Biochemist: The target is a putative M23/M37 family peptidase from Bacillus, possibly just one domain of it: MLLIIDEVLNTTNKRLAQIDEILLMNTNSTLKLIDMQIKLLNDVEEQTEDKQLLEQINKQIERLKNNRVLLVLVTKYIVKNELSVQEKRVITDIFKRD

The starting antibody Fv is: VH: QVQLQQSGAELVRPGTSVKISCKASGYTSDKYNFGWVKQRPGHGLEWIGDIRLKRGITNYNEKFKGKATLTADTSSSTAYMQLSSLTSEDSAVYFCATTRDENSYWGQGTTLTVSS VL: DIQMTQSSSSFSVSLGDRTTITCKASEDVQDSVAWFQQKPGNAPRLLISGASKLATGVPSRFSGSGSGKDYTLSITSLQTEDVATYYCQQDFNVIETFGGGTKLEIK

Computed backbone of the complex, before any changes:
């Protein structure tokens, strides 16, 4: 688990010089899209009474929030070449849920 | 074990530029990410930006884009911050810092006074 | 950018008391919160990282807690050397921010 995360982070670090500027621009745009998708799903959640649909919406919101966290932390590692032990645990906990 | 030594105090005129240095010693690594922080008298801490020593990758607080320029010399483990077009608003103590895991290492601060 | 808000700019407290300093983030920062102590004329000193991890050499009367957007620094049995200004900081994303600071004074 942690070894898999370290391997991914190391491979991304080797590519850092080639994609740094593009990565930061794409990260900011992707975060905005994720936030818009969460907002739309919350709006639908407020307007529906179907319990099965509500469960599906909540699962999708959780997935989007997890993807958002991963994007932020992976981008931080690529740009700054450091994550705390606590931040690595956050990544690991997300993968355990899958 | 890591020590950060900053250059000395500066007294300068408005409209000029200044370059502040921050040298790391003790345990050295090209993985250092040096942050810069501004503190005006009686005010809080403001993050200016940081630079990754080895690659020169910089990140700036939007407020300081165009004001601060961060550079580094990997061979001497030294980070630099240049402040341009100085005004009285730039009078402050400037800190460099680096953080590794559970440790935070700070320079002693560099006092900049911009006086007409 | 992520804003960090410390609601109180100063407290006056008595020696030996417990006090808490709060910090609210504008979005969930996943416990990527640090607390710093600064005394006049000195650089800041790290107290807490990762919301709750006590830094090396910091007395155990300091503790951190919180999650999501809401974070707390606690000081039990306040001592004279604890007179300082305390800052929270998030470093969750690439752009880091500090709270405005909270100054502790002795009555």
């Amino acid at each position: 688990m942690l070894l898999i995360i370290d391997e991914v982070l190391n491979t991304t670090n080797k590519r850092l010089a080639q994609i740094d500027e593009i990565l930061l621009m794409n990260t900011n745009s992707t975060l905005k899209l994720i936030d818009m998708q969460i907002k739309l799903l919350n709006d639908v959640e407020e307007q529906t009474e179907d319990k099965q649909l509500l469960e599906q919406i909540n699962k999708q919101i959780e997935r989007l929030k997890n993807n958002r966290v991963l994007l932020v932390l992976v981008t931080k590692y690529i740009v700054k070449n450091e994550l705390s032990v606590q931040e690595k645990r956050v990544i690991t906990d997300i993968f355990k849920r899958d | 074990q890591v020590q950060l030594q900053q250059s000395g105090a500066e007294l300068v005129r408005p409209g000029t530029s200044v370059k502040i240095s921050c040298k790391a010693s003790g345990y050295t690594s090209d993985k250092y990410n040096f942050g810069w922080v501004k503190q005006r008298p009686g005010h809080g801490l403001e993050w200016i930006g940081d630079i990754r020593l080895k690659r020169g990758i910089t990140n700036y607080n939007e407020k300081f884009k165009g004001k601060a320029t961060l550079t580094a010399d990997t061979s001497s483990s030294t980070a630099y911050m240049q402040l341009s077009s100085l005004t009285s608003e730039d009078s402050a103590v400037y800190f460099c810092a680096t953080t590794r895991d559970e440790n935070s290492y700070w320079g002693q601060g560099t006092t900049l006074t911009v006086s007409s | 950018d992520i804003q960090m808000t410390q609601s109180s700019s100063s407290f006056s407290v008595s020696l030996g008391d417990r006090t808490t300093i709060t910090c609210k983030a504008s979005e969930d920062v996943q416990d990527s919160v640090a607390w710093f102590q600064q005394k006049p004329g000195n650089a800041p000193r790290l107290l807490i990282s990762g919301a709750s991890k006590l830094a090396t050499g910091v007395p155990s009367r300091f503790s951190g807690s919180g999650s999501g957007k809401d974070y707390t620094l606690s000081i039990t049995s306040l001592q004279t050397e604890d007179v300082a200004t305390y800052y929270c900081q998030q470093d969750f994303n690439v752009i880091e921010t500090f709270g405005g600071g909270t100054k502790l004074e002795i009555k």

Where do they meet?

Structural biologist: Numbering each chain sequentially, the site covers helical target residues from Asn13 to Leu24 and from Arg68 to Lys80, a loop containing Asn81 and Glu82, and a helix bearing Gln86 and Glu87. All the structures and outcomes here are computed, and none is confirmed by experiment.

Biochemist: Would VL S32R be a gain or a loss for binding?

Structural biologist: A large predicted loss. VL Ser32 hydrogen-bonds to target Glu87, whereas the arginine variant has no reliable pose. Arginine could complement that acid, so its bulk may be the difficulty.

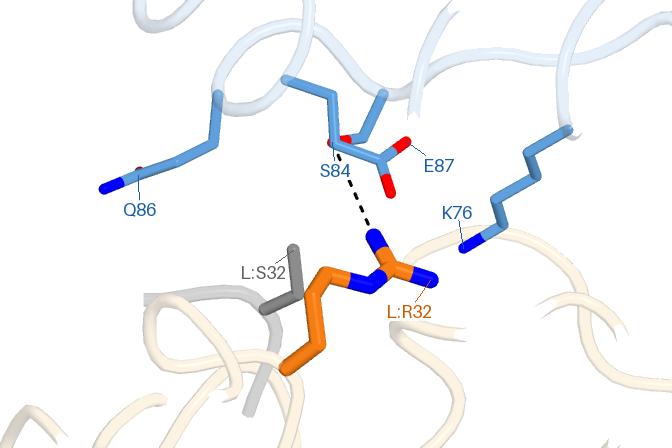
VL S32R near target Lys76, Gln86 and Glu87, with the old side chain gray, the new one orange and target residues blue. These views use one predicted model apiece and draw its polar contacts as dashes; the text follows the consensus of the predictions, so the two can differ.

Biochemist: Is complex formation favoured or disfavoured by VL S32N with VL N93E?

Structural biologist: Strongly disfavoured in the prediction, with no convincing placement. The serine that bonds to target Glu87 is gone, while VL Asn93 only grazes target Val72 and Lys80. Either swap could be responsible.

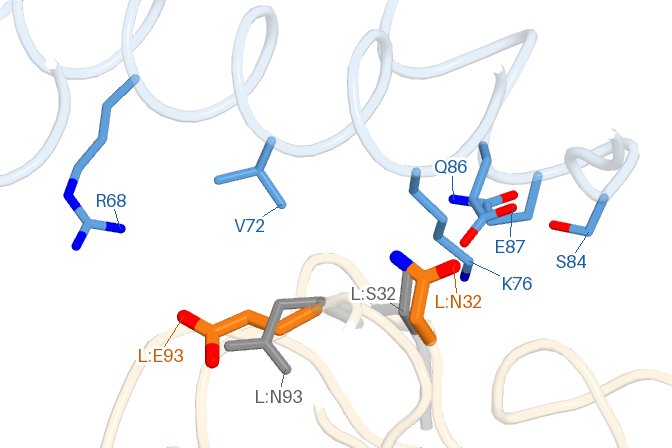
VL S32N and N93E with target Val72, Lys76 and Glu87.

Biochemist: Should I worry about VH T99S, VL S32T and VL F92I together?

Structural biologist: Yes, binding is predicted to worsen sharply, and the pose is uncertain. VH Thr99 hardly reaches target Glu82, but VL Phe92 rests against target Val69, Val72 and Leu73. Isoleucine may cover that hydrophobic patch poorly, or threonine's extra methyl may crowd the serine's position.

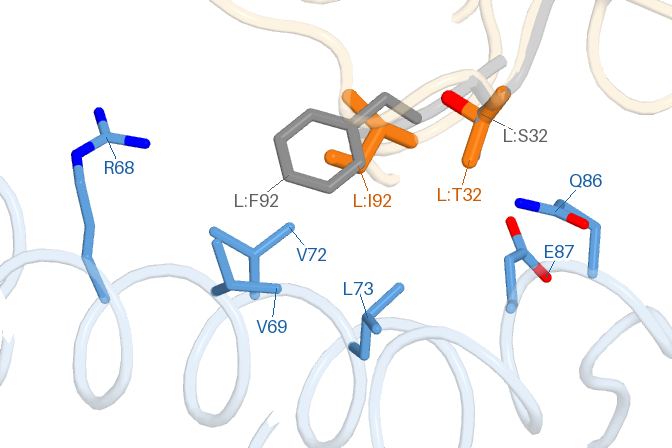
VL F92I and S32T with target Val69, Val72, Leu73 and Glu87.

Biochemist: Tell me whether the antibody binds the target better or worse with VH R52T, VL E27G and VL G50D.

Structural biologist: Worse, as modelled. VH Arg52 hydrogen-bonds to the target's Ile78 backbone, while threonine only leans on Lys80. VL Gly27 gives up the salt bridge to target Arg68. VL Asp50 adds a hydrogen bond to target Ser84, apparently too little compensation.

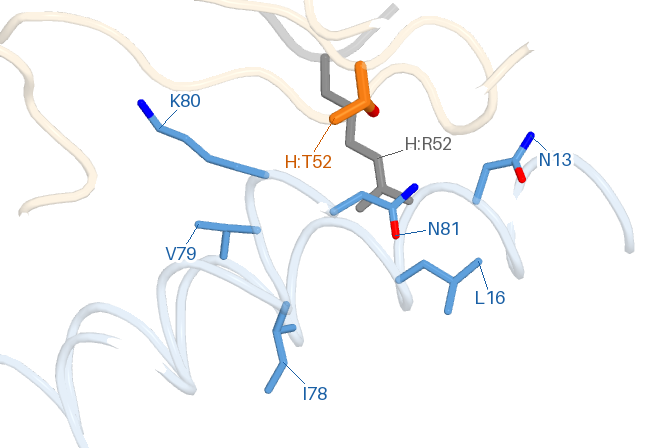
VH R52T beside target Ile78, Lys80 and Asn81.

Biochemist: After VH R55Y and VL D91Y, how well does it bind?

Structural biologist: Better, the prediction says, making this the best design so far. VL Tyr91 loses aspartate's salt bridge to target Lys76 but keeps the backbone hydrogen bond, and packs against target Glu87, plausibly relieving repulsion between acids. VH Tyr55 gives up a salt bridge to target Asp20 and only brushes Asn13 and Leu16. Elsewhere, VH Asn33 gains a hydrogen bond to target Glu82. Neither swap can be credited alone.

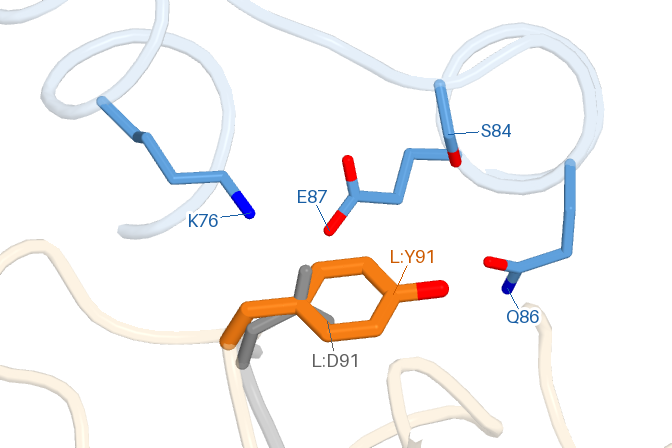
VL D91Y with target Lys76 and Glu87.

Biochemist: On that design, are VH R52Y, VL Y91E and VL N93D a gain or a loss?

Structural biologist: A heavy computed loss, without a dependable pose. Tyrosine probably cannot reproduce VH Arg52's hydrogen bonds to the target's Ile78 and Val79 backbone, and VL Glu91 would put an acid back beside target Glu87. The effect of replacing the lightly engaged VL Asn93 is unclear.

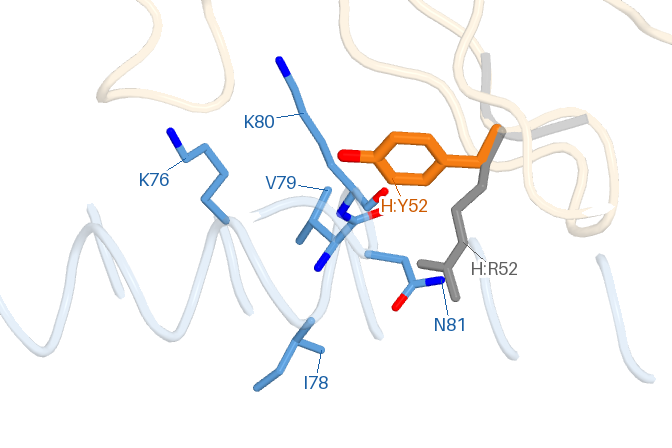
VH R52Y laid onto the earlier design's pose, near target Ile78, Val79 and Asn81.

Biochemist: Do VH N33S, VL E27D and VL F92M favour the complex or disfavour it?

Structural biologist: They are predicted to disfavour it greatly, and no clear arrangement emerges. The shorter side chains may fall short of their target partners: Lys80 and Glu82 for VH Asn33, and Arg68 for VL Glu27. Methionine also lacks VL Phe92's flat packing face.

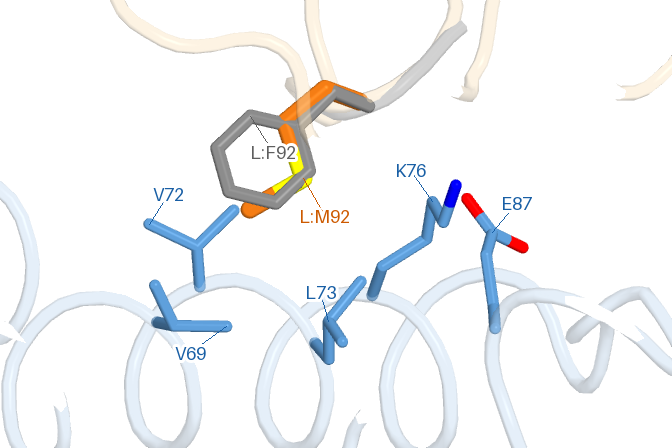
VL F92M laid onto the earlier design's pose, by target Val69, Val72 and Leu73.

Biochemist: Could VH T99S with VL F92L wreck binding?

Structural biologist: Yes, it is expected to suffer badly, with no trustworthy pose. Since VH Thr99 scarcely meets the target, I suspect the loss of VL Phe92's ring from the hydrophobic patch, though threonine might support its own loop.

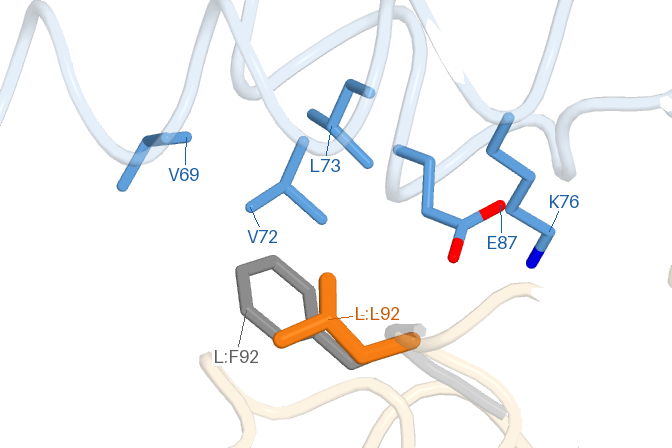
VL F92L with target Val69, Val72 and Leu73.

Biochemist: With VH D50H and VH I57L, does the antibody bind better or worse than the best design so far?

Structural biologist: Far worse in the model, which cannot place this variant with confidence. Histidine removes the negative charge that VH Asp50 offers target Lys80. That seems the likelier cause, though leucine also reshapes the side chain lying against target Asp20.

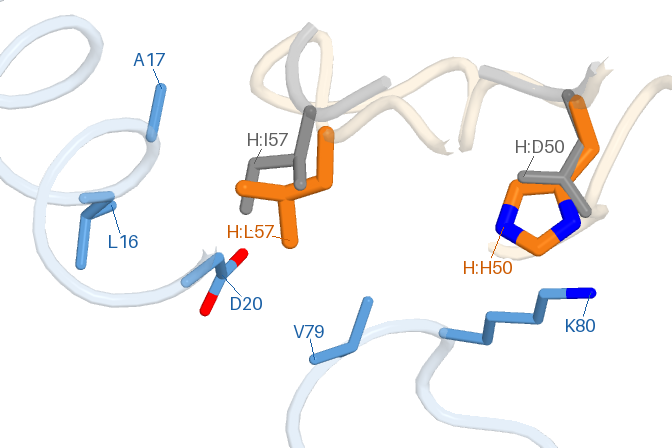
VH I57L and D50H laid onto the earlier design's pose, with target Asp20 and Lys80.

Biochemist: How well does it bind after VL Q30Y?

Structural biologist: Less well, by prediction. Tyrosine keeps glutamine's packing on target Val69 and its backbone hydrogen bond to Gln86. However, VL Phe92 loses contact with Val69, so the new ring may be disturbing an existing fit.

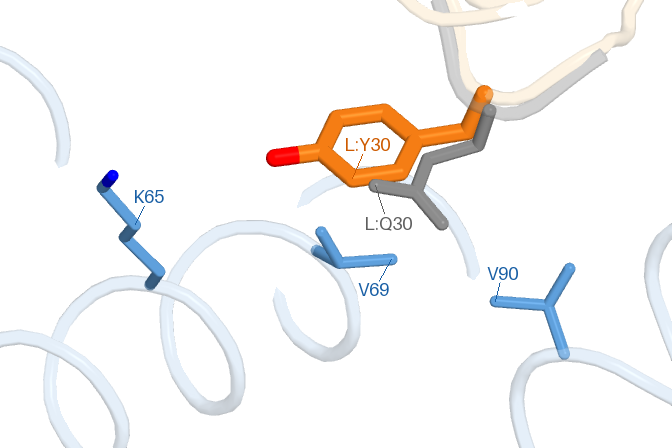
VL Q30Y with target Lys65, Val69 and Val90.

Biochemist: Would VL Y91W plus VL E96N be a gain or a loss?

Structural biologist: A large loss, as computed. Tryptophan keeps tyrosine's contacts and adds target Ser84, although VL Ser32 stops packing on Glu87. VL Asn96 reduces a salt bridge with target Lys80 to a hydrogen bond. That may cost more than is saved by removing a like charge near target Glu82.

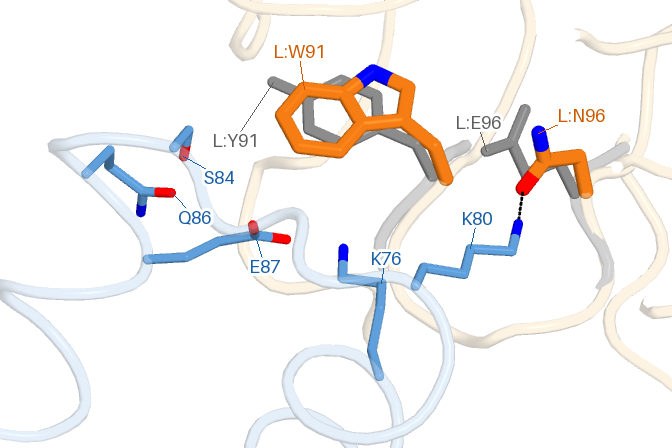
VL Y91W and E96N with target Lys80, Ser84 and Glu87.

Biochemist: Is the complex favoured or disfavoured by G50Y, F92L and V94Q, all in VL?

Structural biologist: Heavily disfavoured in the prediction, leaving the pose unresolved. VL Phe92's ring is gone again, and polar glutamine replaces a valine nestled against target Leu24, Lys76, Val79 and Lys80. Tyrosine also adds bulk where glycine just skims target Gln86. The effects cannot be separated.

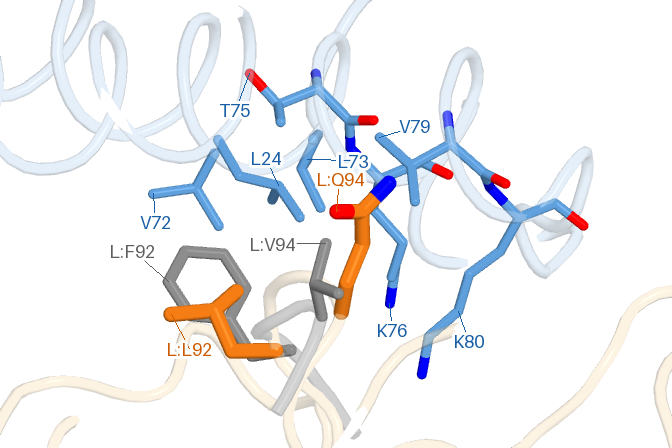
VL V94Q and F92L laid onto the earlier design's pose, with target Leu24, Val72 and Val79.

Biochemist: Should VH K31D, VH I57A and VL N93F worry me?

Structural biologist: No, they are predicted to enhance binding, and this becomes the best design so far. VH Lys31 has no stable target contact, whereas aspartate hydrogen-bonds to Asn81. VL Phe93 turns a glancing contact with target Val72 into hydrophobic packing. VH Ala57 touches target Ala17 instead of Asp20. Any of these could contribute.

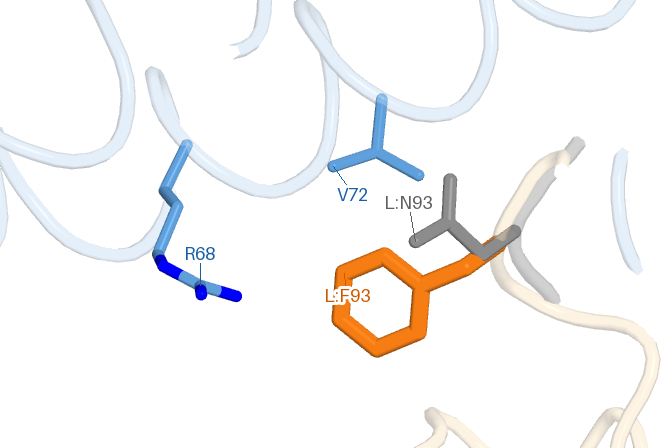
VL N93F beside target Arg68 and Val72.

Biochemist: Tell me whether adding VH K54A leaves the antibody holding the target better or worse than that design does.

Structural biologist: Better, as modelled, so it is carried forward too. Both lysine and alanine merely graze target Asn13, but neighbouring VH Tyr55 now packs against target Ala17 and Asp20 and hydrogen-bonds to Asp20. The benefit looks indirect, with the smaller side chain perhaps letting the loop settle closer.

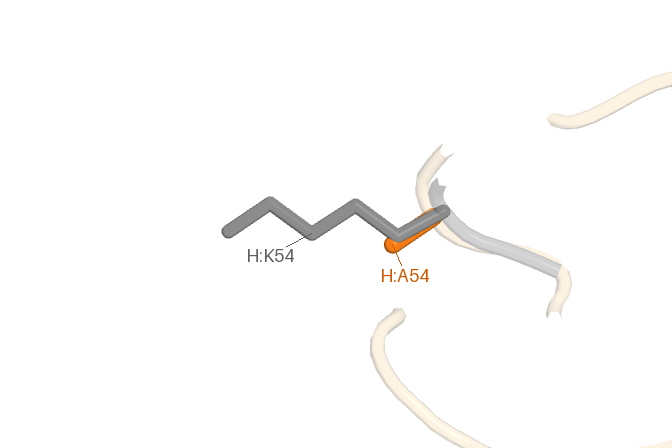
VH K54A, with no target residue close enough to be drawn.

Biochemist: And after VL S32P, how well does it bind?

Structural biologist: Much less well, the model suggests. Proline has no hydroxyl to bond with target Glu87 and makes only faint contact there. VL Phe93 picks up packing on target Leu24, Thr75 and Lys76, but VH Asn33 loses Glu82, implying a wider shift. Every variant replacing VL Ser32 fares badly, consistent with a need for its small size and hydroxyl together.

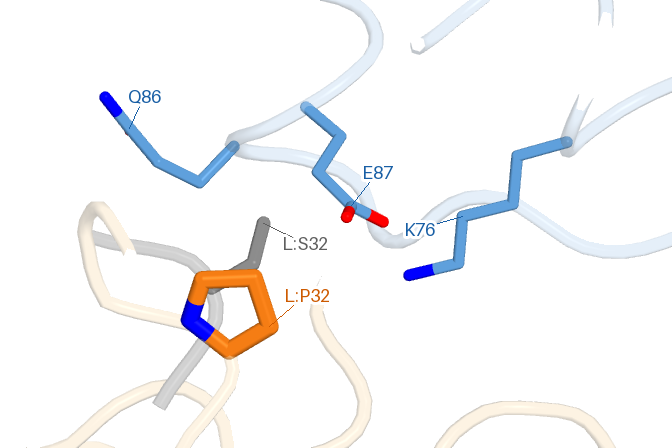
VL S32P with target Lys76, Gln86 and Glu87.

Biochemist: Are VH Y55K, VL G50W and VL V94K a gain or a loss?

Structural biologist: A steep predicted loss, with no credible pose. The swaps remove VH Tyr55's ring from the target helix spanning Asn13 to Asp20, add bulk near target Gln86, and put a positive charge by target Lys76 and Lys80. Each is a plausible cause.

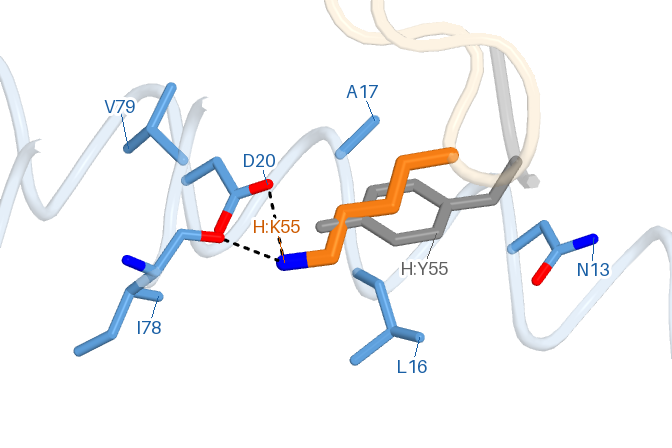
VH Y55K with target Asn13, Leu16, Ala17 and Asp20.

Biochemist: Does VL V94W favour or disfavour complex formation?

Structural biologist: It disfavours it in the prediction. Tryptophan keeps the backbone hydrogen bond to target Lys80 and the Leu24 contact, but trades packing on Lys76 and Lys80 for Thr27, Val72 and Thr75. VH Arg52 also stops packing on Lys80. Compact valine seems to fit this spot better.

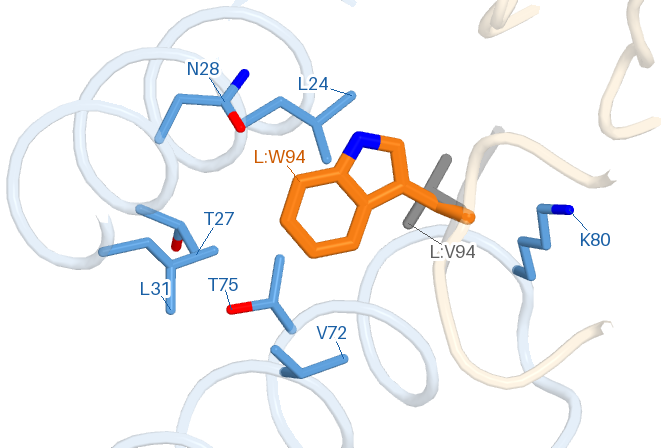
VL V94W with target Leu24, Thr27, Val72, Thr75 and Lys80.

Biochemist: Which design comes out best overall?

Structural biologist: The one carrying VH K31D, K54A, R55Y and I57A with VL D91Y and N93F. It has a confidently modelled interface and is predicted to bind far better than the start: VH: QVQLQQSGAELVRPGTSVKISCKASGYTSDDYNFGWVKQRPGHGLEWIGDIRLAYGATNYNEKFKGKATLTADTSSSTAYMQLSSLTSEDSAVYFCATTRDENSYWGQGTTLTVSS VL: DIQMTQSSSSFSVSLGDRTTITCKASEDVQDSVAWFQQKPGNAPRLLISGASKLATGVPSRFSGSGSGKDYTLSITSLQTEDVATYYCQQYFFVIETFGGGTKLEIK

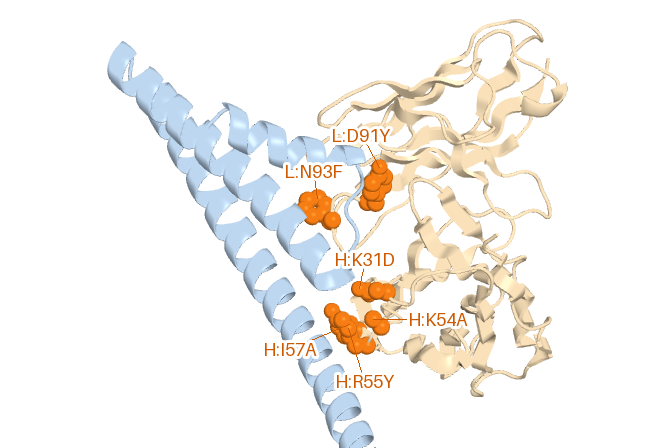
The final complex, with the target pale blue, the binder pale orange and side chains that differ from the start as orange spheres.

Biochemist: So what does this target want from a binder?

Structural biologist: The predictions favour acids at VH 50 and VL 96 around target Lys80, and glutamate at VL 27 facing Arg68. Along the target's Ile78 to Glu82 stretch, they favour hydrogen bonding from VH Asp31, Asn33 and Arg52. Target Val69, Val72 and Leu73 appear to suit the aromatic pair VL Phe92 and Phe93, with compact VL Val94 against Leu24 and Lys80. Target Glu87 pairs best with small, polar VL Ser32 and uncharged VL Tyr91, while VH Tyr55, with alanines at 54 and 57, covers the helix around target Asp20.

They argue against replacing VL Ser32, enlarging VL Gln30 or Val94, removing VL Phe92's ring, neutralising the acids at target Lys80, or placing an acid beside target Glu87. The warnings about Ser32, Gln30 and Val94 rest on single swaps, while the rest are inferred from combinations and are less certain.